# Interface changes in a minibinder against a 2'-5' RNA ligase family protein

The target is a 2'-5' RNA ligase family protein from Nocardioidaceae.

Target sequence: MLAVPVAALEPYVRARWEHYDPAWTSRDPAFTHAHITLLAPFLAAPSAADLDRVAEIARTTPAFDFRLAEVAAFPDGIVHAVPEPSGPFAELTARLWRAFPQCPPYEGEFADTVPHLTLDRLGPEVSVASVEADLARVLPVTVRADRIELHWYEEMNCRFLLGWSCGR

Starting binder sequence: MDRERYREVGGYRYRRMTIEELLEEERRRGRNYTESELRALLFFNPDGIIFRDPEEGIYWVRER

Backbone model:
Amino acid sequence: MLAVPVAALEPYVRARWEHYDPAWTSRDPAFTHAHITLLAPFLAAPSAADLDRVAEIARTTPAFDFRLAEVAAFPDGIVHAVPEPSGPFAELTARLWRAFPQCPPYEGEFADTVPHLTLDRLGPEVSVASVEADLARVLPVTVRADRIELHWYEEMNCRFLLGWSCGR
Amino acid sequence: MDRERYREVGGYRYRRMTIEELLEEERRRGRNYTESELRALLFFNPDGIIFRDPEEGIYWVRER
């Protein structure tokens, strides 16, 4: 997976992953669970040339600030934070997909097509309002998108692989 | 190989599965989820390991 990490929400997001299935929480201190997905899946076995292509996309993307304040739910029940602006994330995904056409970003519904940070899922004890209340001391937050990271996801073995700084 | 049951995405192979087939596979692995619990876990999809088909109740699951 290629993503922008969001350390400001890591304590909250990691705790929710651990609540649902600890096999997907990482022991790697470089791994950040809170993220905005750019491309998932990424190549199973990327070559050095593939990684250089990701590095070039990162280097030619100006770093930008975005705000997380709104909490919403997709029709499928994913509760998420809404990045403002979202356009730069959508542009990054489009550039990565053009470079890696074997990794199409739109394999599902809303969650796969709209830039977002997954927080939780709707359930008997989880609503948009309950997530807003839990995050009342964290949101709003301004975050800088200045890195693209490659994460490996495997049961009992989620880890950071590589990271690239954005331009400027 | 049946094209309707398999796809390749990013060099990974995905198998087409129903929610019932997923529940049965998890039972074989010693996990006894309810359908509601499994549907919720599928929304946390942490690396495109599972993705939804446009057809309700159909999923593409990365081969393990």
């Amino acid at each position: 997976m290629l993503a922008v990490p969001v350390a400001a929400l890591e304590p909250y997001v990691r705790a929710r992953w651990e609540h649902y299935d600890p096999a997907w929480t990482s022991r790697d201190p470089a791994f950040t669970h809170a993220h905005i997905t750019l491309l998932a899946p990424f190549l199973a076995a990327p070559s050095a040339a593939d990684l250089d292509r990701v590095a070039e996309i990162a280097r030619t993307t100006p770093a930008f600030d975005f705000r997380l304040a709104e909490v919403a739910a997709f029709p499928d029940g994913i509760v998420h934070a809404v990045p403002e602006p979202s356009g730069p994330f959508a542009e990054l995904t489009a550039r990565l997909w053009r470079a890696f056409p074997q990794c199409p970003p739109y394999e599902g519904e809303f969650a796969d097509t709209v830039p977002h940070l997954t927080l939780d899922r709707l359930g008997p004890e989880v609503s948009v309002a309950s997530v807003e209340a839990d995050l009342a001391r964290v949101l709003p937050v301004t975050v800088r998108a200045d890195r693209i990271e490659l994460h490996w996801y495997e049961e009992m073995n989620c880890r950071f692989l590589l990271g690239w700084s954005c331009g400027r | 190989m049946d094209r309707e049951r398999y796809r390749e995405v990013g060099g990974y192979r995905y198998r087409r599965m129903t929610i019932e087939e997923l529940l049965e596979e998890e039972r074989r692995r010693g996990r006894n989820y309810t359908e509601s619990e499994l549907r919720a876990l599928l929304f946390f999809n942490p690396d495109g390991i599972i993705f939804r088909d446009p057809e309700e109740g159909i999923y593409w699951v990365r081969e393990r």

All structures and effects on binding come from computational prediction, not from measurement.

## The second helix and the binder's loops

The first candidate combines the binder changes Gly10Ala, Phe44Leu and Ile49Val, and computed binding goes up sharply. In its loop, Ala10 keeps the backbone hydrogen bonds to target Ala44 and Gln102 and adds packing against Pro41 and Cys103. On the second helix, Leu44 stays against target Trp17, Tyr20 and Asp120 but leaves Thr118 and Arg121, while loop residue Val49 loses target Trp24. The added methyl or the smaller leucine may fit better, but their effects cannot be separated. This candidate becomes the baseline.

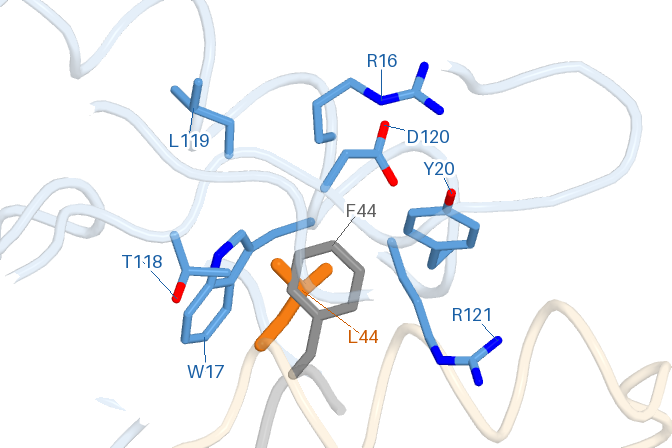
Phe44Leu is shown with the old side chain in gray, the new one in orange, and target residues including Trp17, Tyr20 and Asp120 in blue. In every panel, a dashed line is a polar contact in that particular model; some don't hold up in repeat predictions, and the text doesn't count them.

Ala10Leu, Phe43Asn and Leu44Val together are predicted to weaken binding greatly. The binder cannot be placed reliably, so the new contacts are unknown. Leucine may crowd target Pro41 and Cys103, and the smaller helix residues offer less hydrophobic surface to target Ile78, Trp17 and Tyr20. The baseline stands.

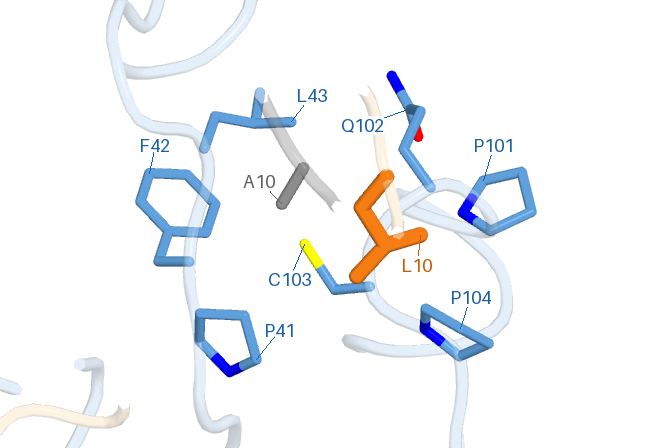
Ala10Leu is overlaid on the baseline pose near target Pro41, Gln102 and Cys103.

Ala40Leu alone is expected to hurt and is dropped. Alanine at this helix position touches target Tyr20, and leucine reaches Arg121 as well. The added contact does not explain the decline, although the space may be tight for a bulky side chain.

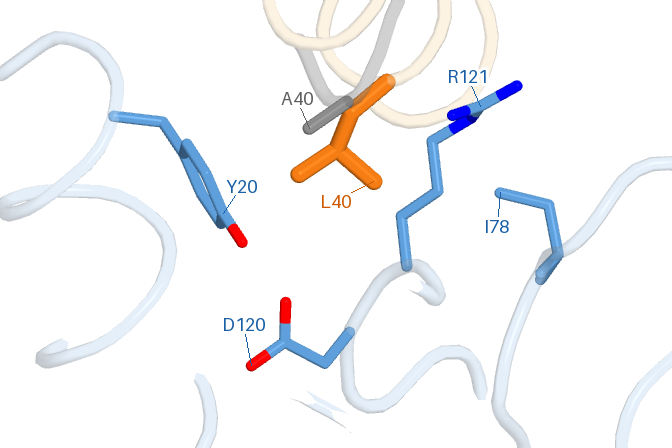
Ala40Leu appears with target Tyr20, Ile78, Asp120 and Arg121.

The loop changes Asn45Met, Asp47Pro and Gly48Asp are predicted to strengthen binding. The hydrogen bond to the backbone of target Met1 passes from binder position 47 to Asp48, which also contacts target Pro41; glycine had no stable partner. Pro47 rests against target Ala40 and Tyr106, and Met45 keeps target Trp24 but loses Tyr153. Proline may stiffen the loop while the relocated aspartate anchors it. All three changes enter the baseline.

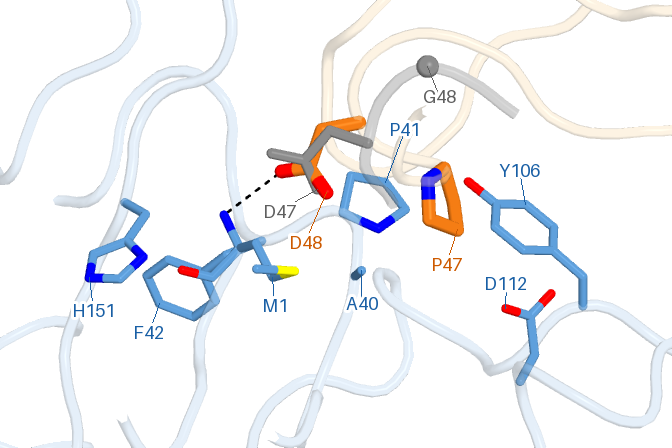
Asp47Pro and Gly48Asp are drawn with target Met1, Ala40, Pro41 and Tyr106.

With Arg29Pro, Tyr33Asn and Ala40Ser, computed binding is essentially unchanged. The first helix loses its salt bridge from Arg29 to target Glu155, and loop position 33 loses its hydrogen bond to target Asp21. Ser40 contacts target Tyr20 and Arg121, as alanine does in this baseline. The lost polar bonds appear dispensable, though new packing elsewhere may compensate. The changes are not kept.

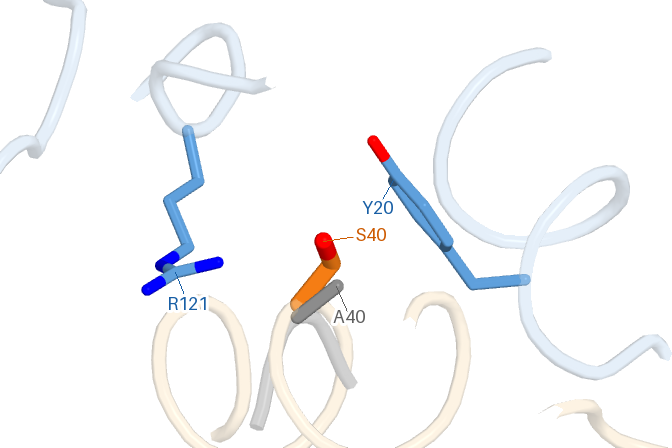
Ala40Ser is shown beside target Tyr20 and Arg121.

## The strands and neighboring loops

Computed binding goes down steeply with Ala10Phe, Asp48Tyr and Arg62Val, which are discarded. No dependable complex emerges. The aromatic rings may be too large for the loop sites that bond to the target backbone, and valine on the fourth strand cannot reproduce arginine's side-chain hydrogen bond to the backbone of target Tyr153.

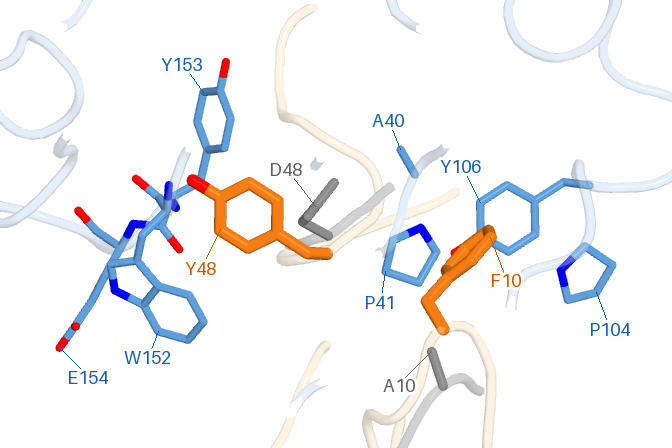
Asp48Tyr and Ala10Phe are superimposed on the baseline pose with target Pro41, Pro104, Tyr106 and Tyr153.

The combination of Ala10Leu, Tyr14Thr and Arg62Pro is expected to hurt badly, leaving the baseline in place. The binder's position is again uncertain. Tyr14, on the second strand, only grazed target Pro41, so likelier causes are bulk at position 10 or a proline disrupting the fourth strand.

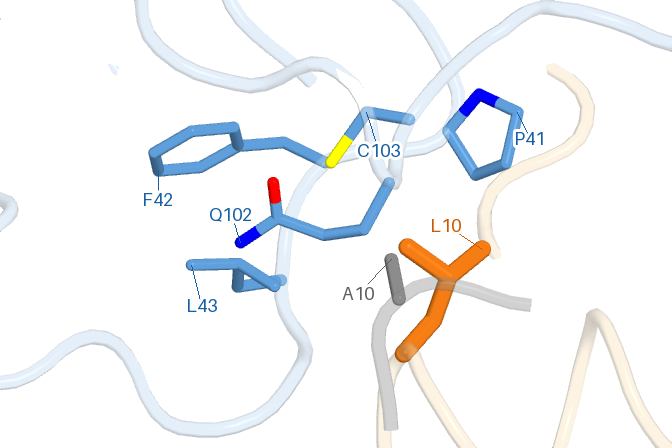
Ala10Leu is drawn with target Pro41, Phe42, Leu43, Gln102 and Cys103.

Tyr12Met, Tyr14Trp and Met45Trp are predicted to weaken binding and are not adopted. On the second strand, Met12 retains target Ala44 and Trp152 but loses Pro41, which binder Trp14 now contacts. Trp45 merely brushes target Trp24, where methionine packed, and binder Pro47 loses target Tyr106. Removing the tyrosine ring or disturbing the loop could account for the decline.

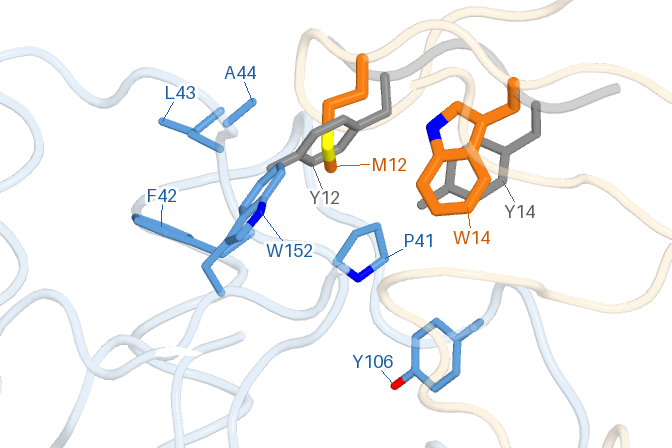
Tyr12Met and Tyr14Trp appear near target Pro41, Ala44 and Trp152.

A candidate with Gly11Ile, Arg29Lys and Met45Trp sends computed binding far down and is set aside. Loop residue Ile11, like glycine, hardly meets target Ala44, and Trp45 maintains contact with target Trp24. The salt bridges from binder positions 29 and 31 to target Glu155 and Asp21, respectively, disappear. These contacts do not readily explain so large a drop; the loop may need glycine's flexibility.

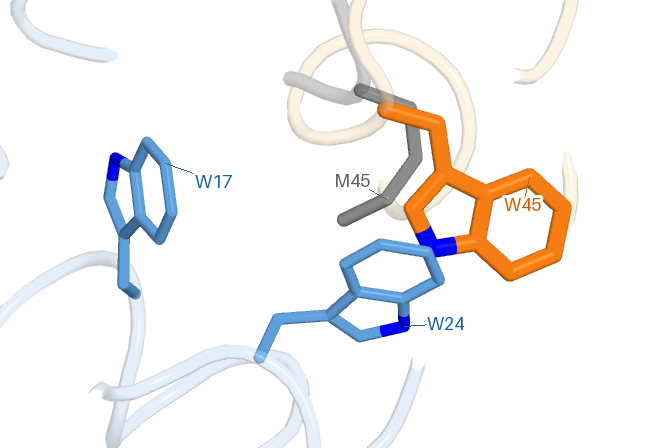
Met45Trp is shown with target Trp17 and Trp24.

Arg29Gln, Pro47Thr and Arg62Tyr are expected to hurt substantially, so the baseline holds. Thr47 replaces proline's packing against target Ala40 and Tyr106 with a hydrogen bond to that alanine's backbone. Gln29 and Tyr62 disengage from the target, and binder Arg31 loses its salt bridge to target Asp21. The new bond apparently cannot offset the combined losses.

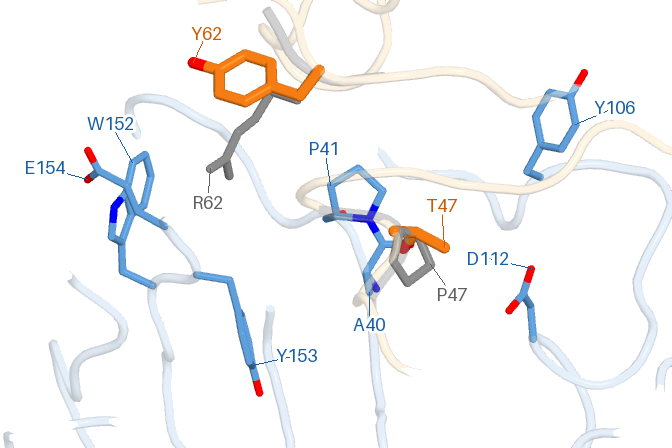
Pro47Thr and Arg62Tyr are drawn with target Ala40, Tyr106, Trp152 and Tyr153.

Together, Met45Asn, Asp48Ala and Phe51Val are predicted to weaken binding markedly and are rejected. Ala48 loses the hydrogen bond to target Met1 and lies against Trp24, while binder Pro47 loses its packing. Asn45 adds contact with target Tyr153, but Val51 on the third strand no longer reaches target Tyr106. The pattern suggests that the loop shifts without its aspartate.

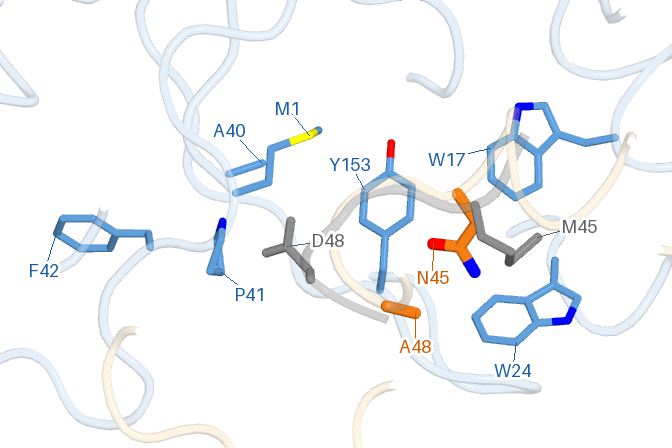
Asp48Ala and Met45Asn appear with target Met1, Trp24, Pro41 and Tyr153.

## The helix face and the bonds to the target backbone

Phe43Ala alone is expected to help. Phenylalanine on the second helix lay against target Asp76, Ile78 and Arg121, whereas alanine keeps only Arg121. Elsewhere, binder Ala10 gains contact with target Pro41, and binder Ser36 with target Pro124. Taking a large ring out of a partly charged patch may let the binder settle better. The change joins the baseline.

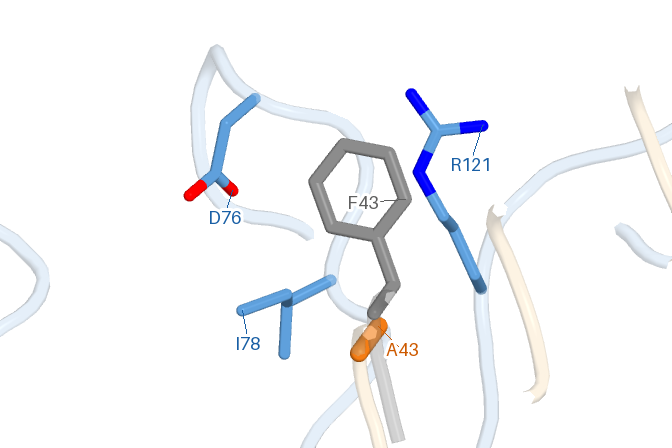
Phe43Ala is shown beside target Asp76, Ile78 and Arg121.

With Leu44Ala, Asp48Ser and Arg62Tyr, computed binding goes down sharply, and none is retained. The prediction yields no trustworthy arrangement. Alanine probably underfills leucine's site at target Arg16, Trp17 and Tyr20, and serine may be too short to reproduce aspartate's bonds to the backbone of target Met1 and Phe42.

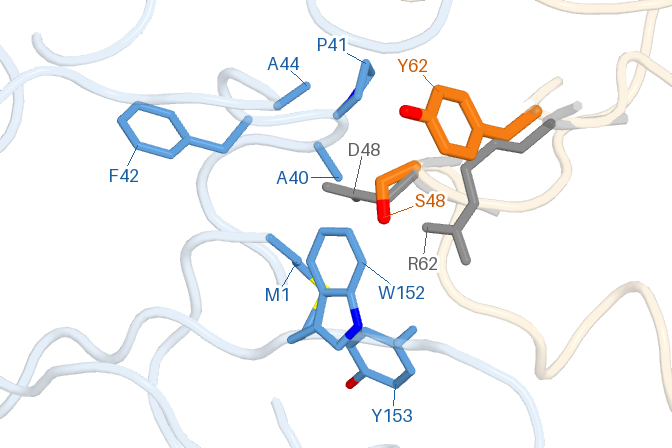
Asp48Ser and Arg62Tyr are overlaid on the baseline pose near target Met1, Phe42 and Tyr153.

Ala10Lys, Asp48Leu and Arg62Phe are predicted to weaken binding severely. Lys10 still touches target Pro41 but loses Cys103 and the backbone bonds to Ala44 and Gln102. Leu48 and Phe62, whose side chains cannot form the former hydrogen bonds, make no lasting contact. New bonds from binder Tyr12 to the backbone of target Phe42 and Ala44 seem insufficient to compensate, and the baseline stays.

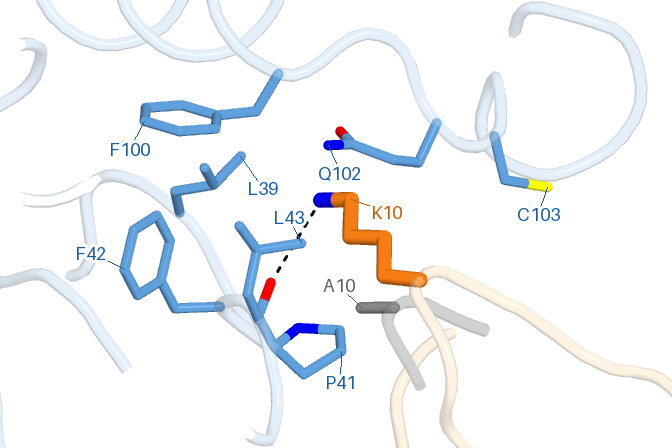
Ala10Lys is drawn with target Pro41, Gln102 and Cys103.

## The charged rim and the adjoining aromatic patch

Arg29Glu leaves computed binding about level and is not carried forward. Reversing the charge removes the salt bridge to target Glu155 with no replacement. This isolated change suggests that the bridge contributes little, as is common for ion pairs exposed to water.

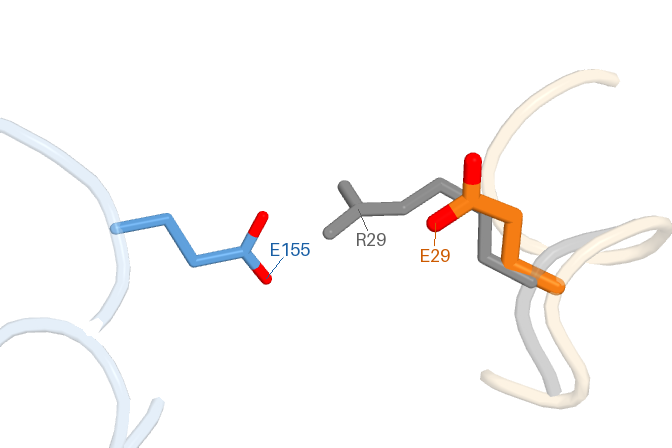
Arg29Glu appears with target Glu155.

Arg29Lys, Arg39Gln and Arg62Thr are expected neither to help nor to hurt, and the baseline remains. Lys29 preserves the bridge to target Glu155. On the second helix, Gln39 replaces a like-charge approach to target Arg121 with a hydrogen bond, while Thr62 loses the bond to target Tyr153. These effects may cancel, or each may be small.

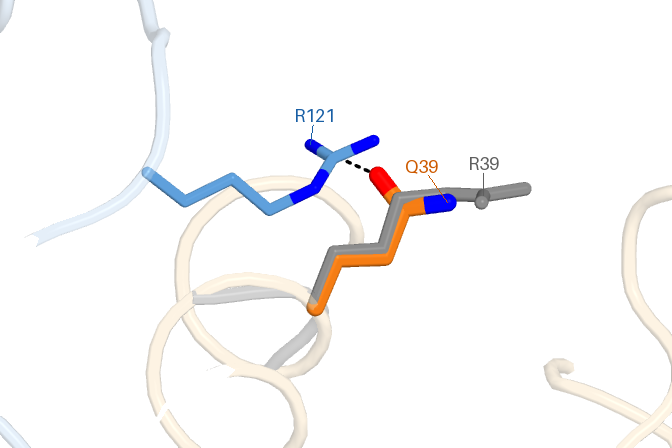
Arg39Gln is shown next to target Arg121.

Computed binding holds roughly steady with Arg7Ile, Arg31Lys and Leu44Met, which are not kept. Ile7 on the first strand gives up a salt bridge to target Glu107. Loop residue Lys31 exchanges a bond to the backbone of target Tyr20 for bridges to Asp21 and Glu155. Met44 covers target Arg16, Trp17 and Tyr20 as leucine does, suggesting that either side chain fits.

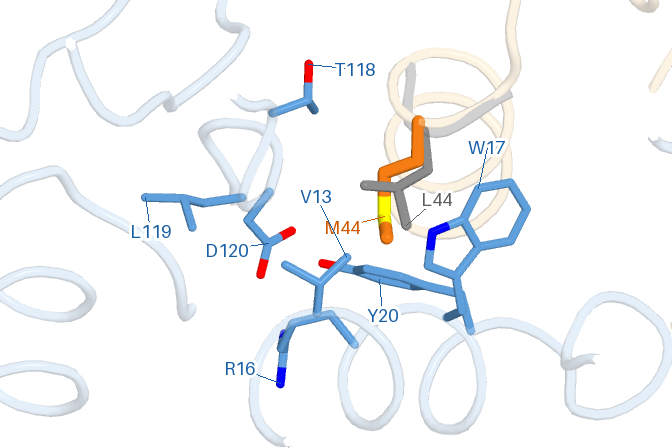
Leu44Met is drawn with target Arg16, Trp17 and Tyr20.

## The whole interface

The best design carries Gly10Ala, Phe43Ala, Phe44Leu, Asn45Met, Asp47Pro, Gly48Asp and Ile49Val. Its interface is modelled with confidence, and its predicted binding is far stronger than that of the starting design.

Final binder sequence: MDRERYREVAGYRYRRMTIEELLEEERRRGRNYTESELRALLALMPPDVIFRDPEEGIYWVRER

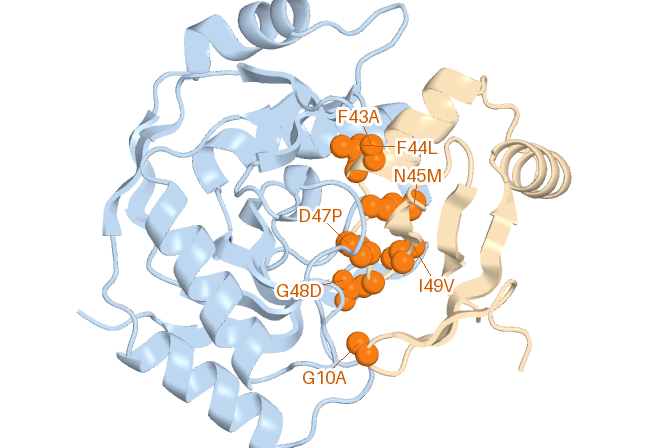
The final complex shows the target in pale blue and the binder in pale orange, with side chains that differ from the start as orange spheres.

The predictions favor a binder whose loops hydrogen-bond to the target backbone: a small alanine at position 10 beside target Ala44 and Gln102, and aspartate at 48 reaching target Met1 and Phe42, with proline at 47. Every candidate that replaces one of these has much weaker computed binding, although always alongside other changes.

For packing, they favor a medium-sized hydrophobic residue, leucine or methionine, at binder position 44 against target Trp17 and Tyr20. Single changes support small residues at 40 and 43, where alanine outperforms leucine and phenylalanine, respectively. Combined changes give less direct support for keeping binder Gly11, Tyr12 against target Pro41, and Met45 against target Trp24.

Rim charges appear more flexible, especially at binder position 29, and Arg62 gives way to threonine in one combination without a net predicted cost. The predictions argue mainly against bulk at binder positions 10, 40 and 43, tryptophan at 45, a shortened side chain at 44, and loss of the aspartate at 48.